# Designing a minibinder for ribosome-binding factor A

How can a small protein cover greasy side chains while satisfying the charges and backbone groups around them? Bacterial ribosome-binding factor A poses this problem at a site where helices mix leucine with arginine and glutamate, next to a strand and polar loops. Nothing here is measured: both structures and outcomes come from a prediction model.

Target sequence: MSARRAERVGEALREALAELLLREVKDPRVNSVTITSVRVTNDLGTAWVRFRCFGDNAAQERCLAGLRSAQRFLRGQLLRKLDLRRTPQLVFEIDHTLPEMERLSRALRDVTPED

Starting binder, 85 residues: MEEKVREIFEMAFEILKLLGDGGSVTMAPIELNGKRYAVRLYLSKGRYEAVIRTYDENGIYSPPRTAEKTDEKELIEEALKILFN

Predicted starting complex, target first:
């Protein structure tokens, strides 16, 4: 029972986080983020959020810092959006497992301004 | 440029299909004619959506322009119309 509920919460969190990050978070460090998976613990206390953004390893670390700085805001918005009694603590991890994301990141450099 | 951006959309759709239902892929920045775009691709219940915003040097986003299709190629072409027209 609780594992099935945790799975449903994880699916809803992934969709809601993607929406919030595009529409509500103004930090430029996170404007290219893709949420690749969300796994919620069975007690619903922690959500493990894997993500990737385009760019090099430094860009991934900047995105991680931006996501961490936004956690309180994101949790507040998720609480309202998903009608939860409490929102899990978000723990963000860089997802290194999708070579397709690396290919996309390289291709985007061709249409992205350089500093 | 348009063909290069089409190829980028195709790569993004490969990822979107790997993520599955409820998944999204965000591409930003894409710079065209001095404007910076953020594009989110989204798959839900057999439908694809593109949400496209410009944003300025202060990070202020435009209202979104959107396209929604059930076919990947139709969605890509509609999104390209938004970006290039």
């Amino acid at each position: 029972m609780s594992a099935r509920r945790a799975e449903r919460v994880g699916e809803a969190l992934r969709e809601a986080l993607a929406e919030l990050l595009l529409r509500e978070v103004k930090d430029p460090r996170v404007n290219s983020v893709t949420i690749t998976s969300v796994r919620v613990t069975n007690d619903l206390g922690t959500a493990w959020v894997r993500f990737r953004c385009f760019g090099d390893n430094a860009a991934q670390e900047r995105c991680l810092a931006g996501l961490r700085s936004a956690q309180r805001f994101l949790r507040g918005q998720l609480l309202r959006k998903l009608d939860l009694r409490r929102t899990p603590q978000l723990v963000f991890e860089i997802d290194h497992t999708l070579p397709e994301m690396e290919r996309l990141s390289r291709a985007l450099r061709d249409v992205t301004p350089e500093d | 440029m348009e063909e290069k951006v089409r190829e980028i959309f195709e790569m993004a759709f490969e990822i979107l299909k790997l993520l599955g239902d409820g998944g999204s892929v965000t591409m930003a920045p894409i710079e065209l004619n001095g404007k910076r775009y953020a594009v989110r691709l989204y798959l839900s219940k057999g439908r694809y959506e593109a949400v496209i915003r410009t944003y300025d040097e202060n990070g202020i986003y435009s209202p979104p322009r959107t396209a929604e299709k059930t076919d990947e190629k139709e969605l890509i072409e509609e999104a390209l119309k938004i970006l290039f027209n």

Each trial mutates the incumbent, the best binder so far, and is judged against it. Mutations carry forward only where stated.

## 1. What do Leu19His and Val51Ile do?

Prediction: The pair is deleterious. In the incumbent, Leu19 on helix 1 rests against target Thr36 and hydrogen-bonds through its backbone to target Arg14, while Val51 on strand 4 touches target Leu22. The variant cannot be placed reliably, so its contacts are unknown.

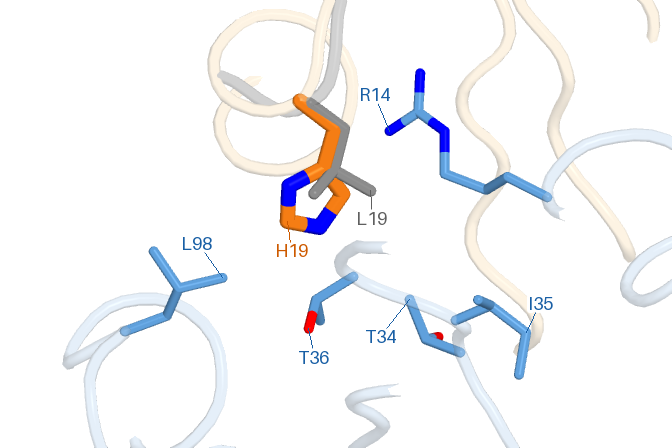
Leu19His laid onto the earlier pose near target Arg14 and Thr36, with the old side chain gray, the new one orange and target residues blue. The close-ups each come from a single predicted structure, whose polar contacts are dashed; only those that persist from model to model count as bonds in the text.

## 2. What does Leu19His do alone?

Prediction: It impairs modelled binding, again leaving the pose uncertain. Histidine is thus enough to do harm, perhaps because its polar ring suits the surface at target Thr36 less well than leucine does.

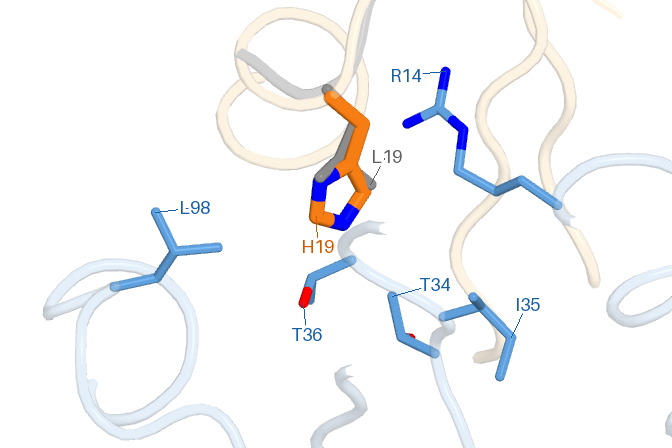
Leu19His overlaid on the earlier pose, beside target Arg14, Ile35 and Thr36.

## 3. How do Glu14Arg and Val51Pro fare?

Prediction: Together they are neutral. On helix 1, the binder trades a salt bridge with target Arg103 for a like charge nearby, and its Pro51 gives up valine's contact with target Leu22. Neither original contact seems essential here.

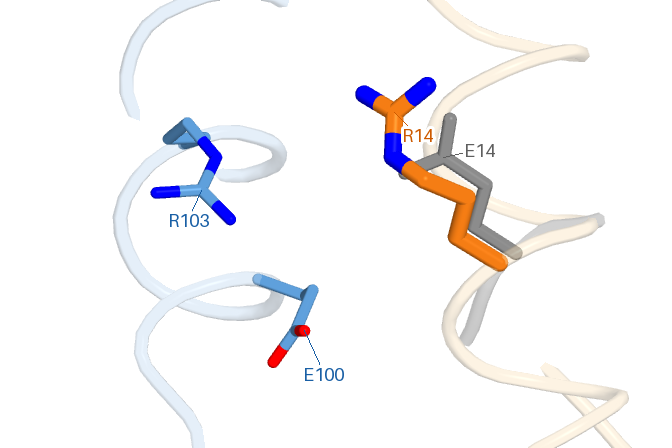
Glu14Arg beside target Glu100 and Arg103.

## 4. What follows from Met27Leu and Arg53Tyr?

Prediction: The design is far more likely to bind, by the model, and becomes the incumbent. Binder Leu27 on strand 1 keeps methionine's contacts with target Leu104 and Leu108. On strand 4, an arginine close to target Arg23 gives way to a tyrosine lying against target Leu22. Replacing repulsion with nonpolar contact is a plausible cause, though neither mutation is tested alone.

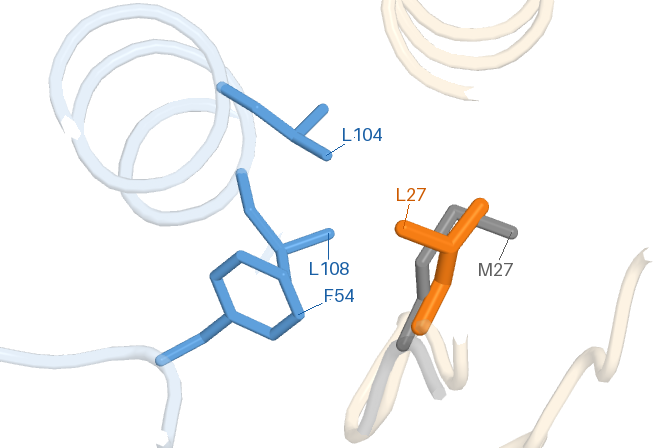
Met27Leu among target Phe54, Leu104 and Leu108.

## 5. What about Leu19Tyr with Ala28Ile?

Prediction: This pair is strongly deleterious. Beforehand, binder Leu19 meets target Thr36, and the binder's loop residue Ala28 grazes target Asn31, Ser32 and Phe54. Afterward, the model finds no dependable pose. Either larger side chain may lack room.

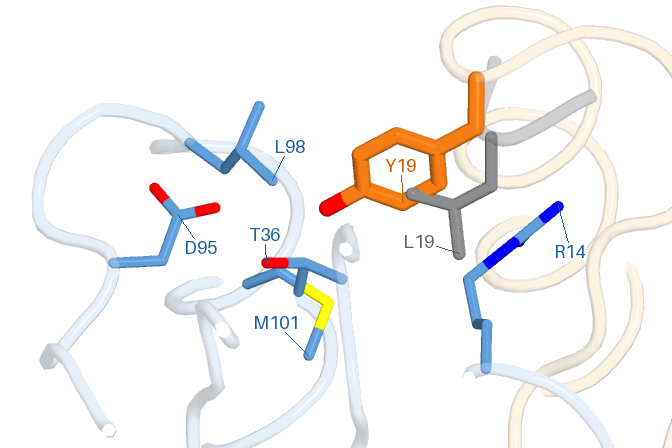
Leu19Tyr near target Arg14, Thr36 and Met101.

## 6. What does Ser24Tyr do?

Prediction: The variant is less likely to bind. On the binder's strand 1, serine only brushes target Ala18 and Thr34. Tyrosine presses against both and against target Ile35, whose backbone it hydrogen-bonds. These added contacts do not explain the setback.

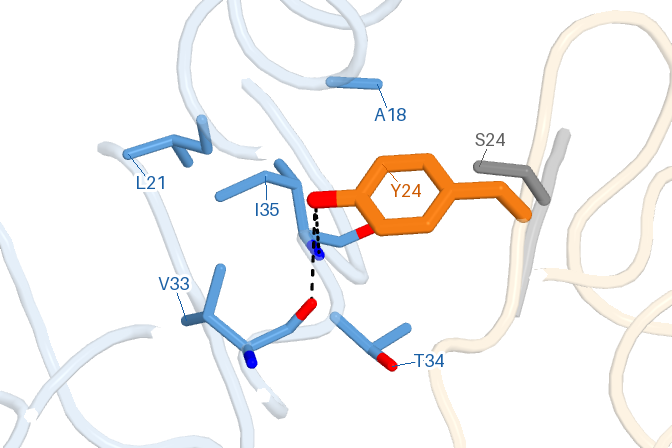
Ser24Tyr beside target Ala18, Thr34 and Ile35.

## 7. How does Thr26Ser fare?

Prediction: It improves modelled binding and joins the incumbent. This strand 1 position still touches target Ser32, but exchanges a backbone hydrogen bond to target Thr34 for a backbone-to-backbone bond with target Val33. Binder Val25, Arg40 and Tyr53 gain contacts with target Phe54, Asn31 and Lys26, respectively. Removing threonine's methyl group may let the strands pair more comfortably.

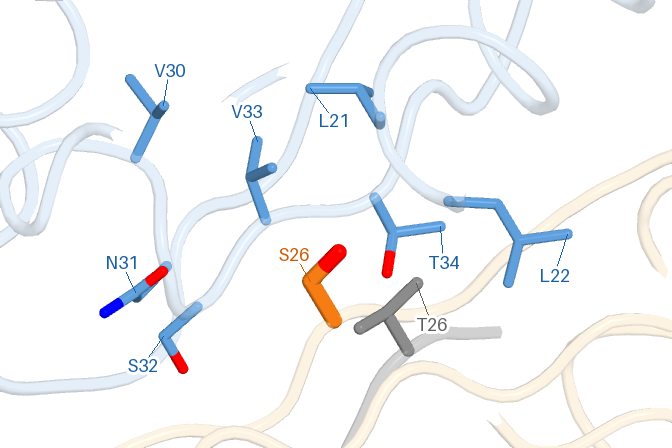
Thr26Ser alongside target Ser32, Val33 and Thr34.

## 8. What follows from Ser26Ile and Ala28Leu?

Prediction: Binding is expected to be greatly impaired. Binder Ile26 touches target Leu22 and Ser32 but loses the backbone pairing with target Val33, while binder Leu28 retains alanine's contact with target Asn31. The pose shifts, breaking binder Lys4's salt bridge to target Asp110 and binder Asp21's backbone bond to target Arg14. Extra bulk at either position may displace the strand.

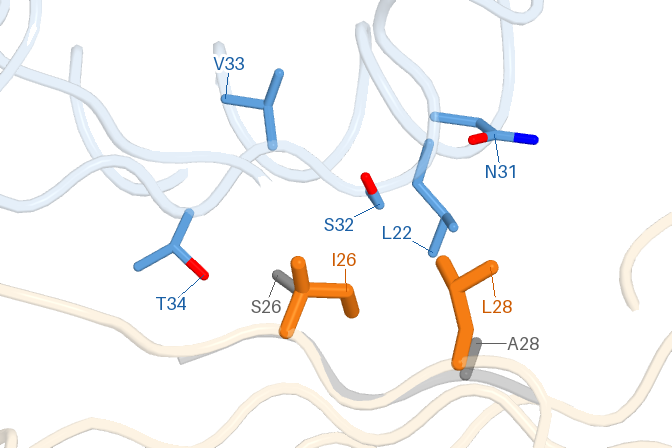
Ser26Ile and Ala28Leu near target Leu22, Asn31 and Val33, with the old binder laid onto the new pose.

## 9. What about Asp21Ser with Ser24Tyr?

Prediction: The pair is beneficial, and both mutations are kept. The binder's loop residue Ser21 preserves the backbone bond to target Arg14. Where binder Ser24 meets only target Ala18, Tyr24 spreads across target Ala18, Leu21 and Leu22, hydrogen-bonds to the backbone of Leu21, and pairs its own backbone with target Ile35.

This tyrosine sits differently from the one in trial 6, which suggests that its value depends on binder Ser26, Ser21 or both.

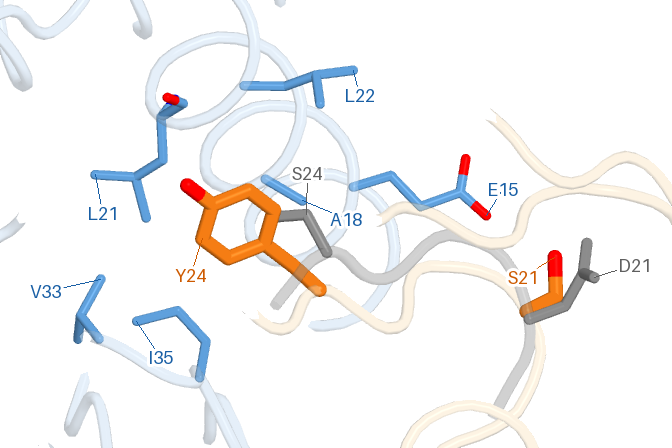
Ser24Tyr and Asp21Ser with target Ala18, Leu21, Leu22 and Ile35.

## 10. What do Leu27Tyr and Ala28Ile do?

Prediction: They make binding far less likely. Binder position 27 leaves target Phe54 and Leu104 for polar Asn31, while position 28 moves from that asparagine to target Leu108. Binder Arg40 also loses hydrogen bonds to target Val25 and Asn31. The larger pair seems to disturb both nonpolar packing and the neighboring polar network.

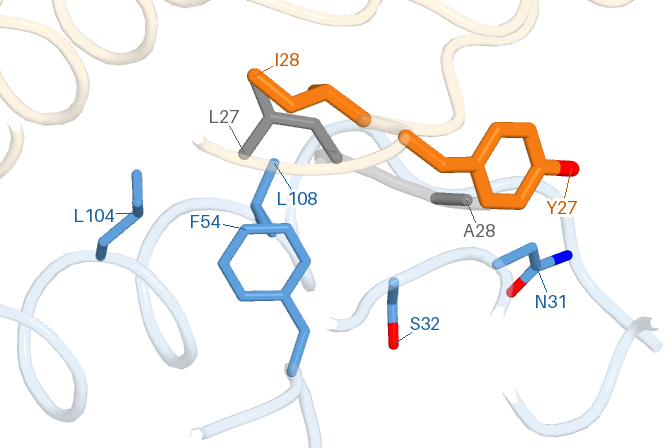
Leu27Tyr and Ala28Ile among target Asn31, Phe54, Leu104 and Leu108.

## 11. How do Ala38Asn and Arg40Leu fare?

Prediction: These strand 3 mutations are strongly deleterious. Binder Arg40 hydrogen-bonds to target Asn31 and the backbone of target Leu21 and Val25. Leucine's side chain cannot donate such bonds and keeps only the contact with target Leu22. Binder Asn38 also loses alanine's contact with target Asn31, so both mutations may contribute.

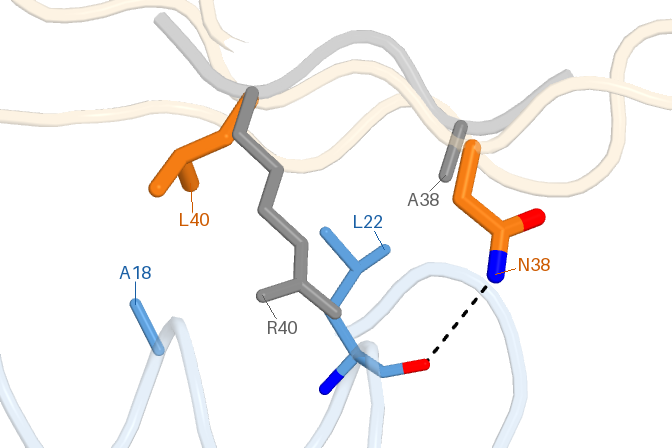
Arg40Leu and Ala38Asn with target Ala18 and Leu22, the old binder overlaid on the new pose.

## 12. What does Leu27Gln do?

Prediction: The model expects impaired binding. The binder's leucine nestles against target Phe54 and Leu104, whereas glutamine merely skims target Asn31, Ser32 and Phe54. A polar amide is probably a poor partner for this hydrophobic patch.

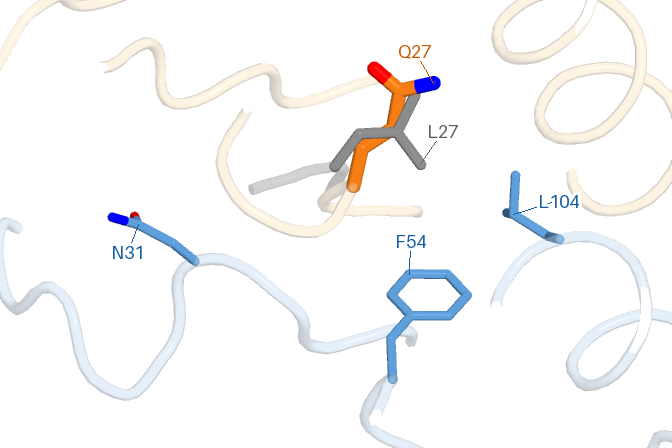
Leu27Gln near target Asn31, Phe54 and Leu104.

## 13. What about Glu49Ala with Tyr61Asp?

Prediction: The combination is deleterious. On binder strand 4, Ala49 forfeits glutamate's salt bridge to target Arg23 and hardly reaches target Leu22. In a binder loop, Tyr61 covers target Lys26, Pro28 and Asn31, hydrogen-bonding to that asparagine and the backbone of target Asp27; aspartate makes no lasting contact. Either loss could account for the result.

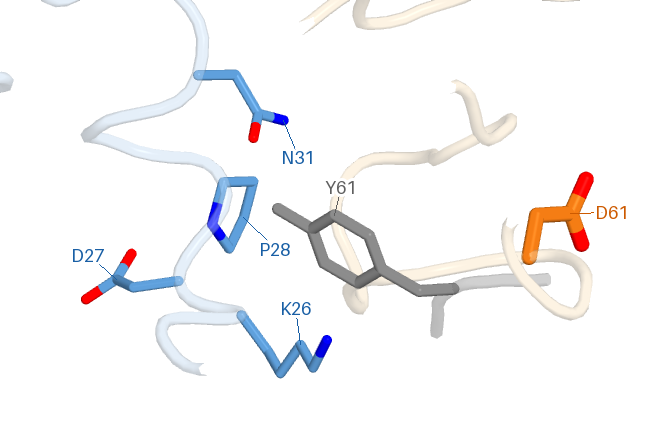
Tyr61Asp beside target Lys26, Asp27, Pro28 and Asn31.

## 14. What follows from Leu27Phe and Glu49Gln?

Prediction: The effect is neutral, so the incumbent stays. Binder Phe27 keeps target Phe54, exchanges target Leu104 for Leu108, and pairs its backbone with target Asn31. Binder Gln49 still touches target Leu22 and replaces the salt bridge to target Arg23 with a hydrogen bond. Both appear to preserve much of the original chemistry.

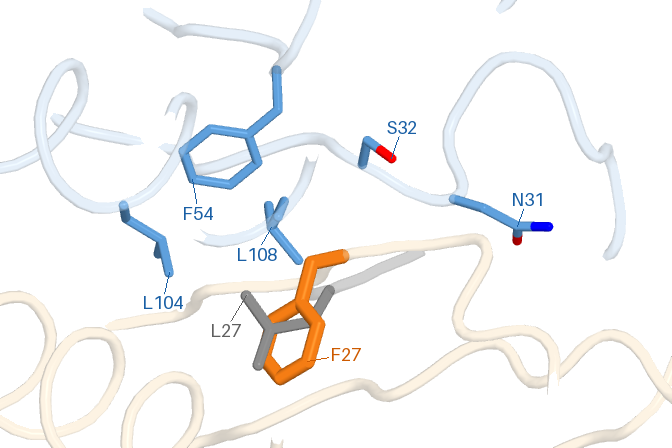
Leu27Phe among target Asn31, Phe54, Leu104 and Leu108.

## 15. How do Ser26Tyr and Glu49Asp fare?

Prediction: The design is much less likely to bind and has no trustworthy pose. In the incumbent, Ser26 fits along target Asn31, Ser32 and Val33, and Glu49 reaches target Leu22 and Arg23. Tyrosine may crowd the paired strands, and the shorter aspartate may fall short of its partners.

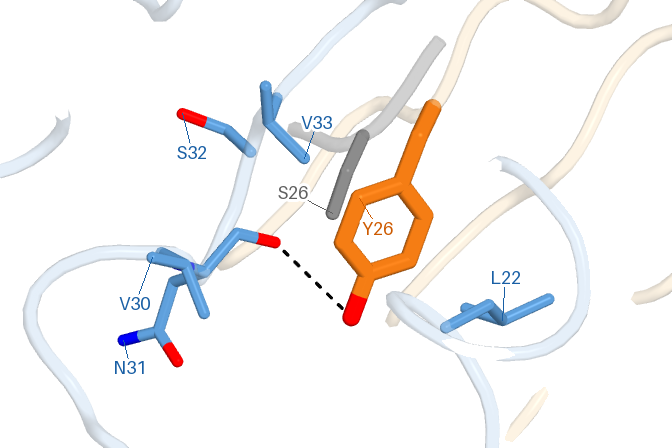
Ser26Tyr near target Asn31, Ser32 and Val33.

## 16. What do Leu27Val and Arg40Gln do?

Prediction: They impair modelled binding. Binder Val27 touches target Leu108 instead of Phe54 and Leu104. Binder Gln40 retains contacts with target Leu21 and Leu22, but hydrogen-bonds to target Lys26 in place of Val25 and Asn31. Shorter reach at either position may be responsible.

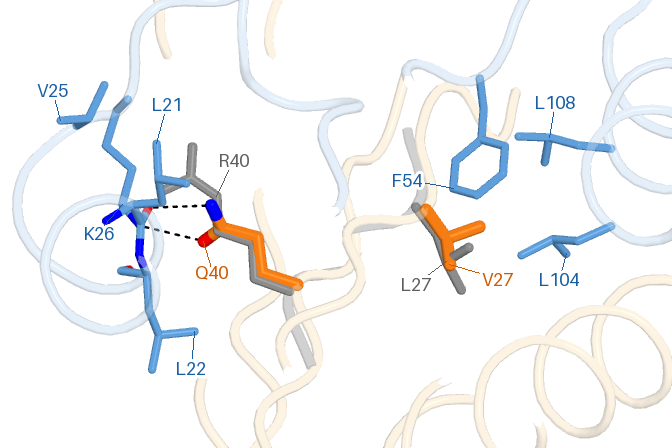
Arg40Gln and Leu27Val with target Leu21, Lys26, Phe54 and Leu108.

## What this target wants from a binder

The best design comes from trial 9 and carries Asp21Ser, Ser24Tyr, Thr26Ser, Met27Leu and Arg53Tyr. Its interface is confidently modelled, and it is predicted to be far more likely to bind than the start.

Final sequence: MEEKVREIFEMAFEILKLLGSGGYVSLAPIELNGKRYAVRLYLSKGRYEAVIYTYDENGIYSPPRTAEKTDEKELIEEALKILFN

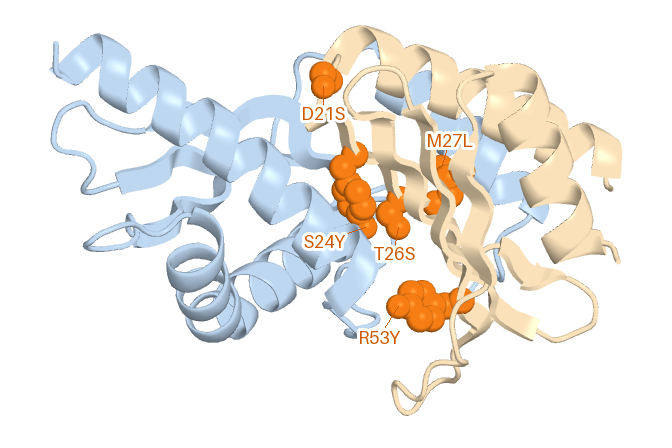
The final complex, with the target pale blue, the binder pale orange and side chains that differ from the start as orange spheres.

The predictions favor nonpolar cover for target Phe54 and the helix bearing target Leu104 and Leu108. Binder Ile8, Met11, Ile15 and Ile30, never varied here, supply much of it. Binder position 27 suits leucine and appears to tolerate phenylalanine, but not glutamine.

Along the target's strand, the model favors a small serine at binder position 26, leucine at 19, and tyrosine at 24 when Ser21 and Ser26 accompany it. From target Leu21 to Asn31, it favors binder side chains that combine reach with packing or hydrogen bonding: Arg40, Tyr53, Tyr61, and glutamate or glutamine at 49. That last group rests on paired mutations.

The predictions argue against histidine at binder position 19 and, again from paired mutations, against bulk at 26 and 28, shortening Arg40, or placing positive charge beside target Arg23.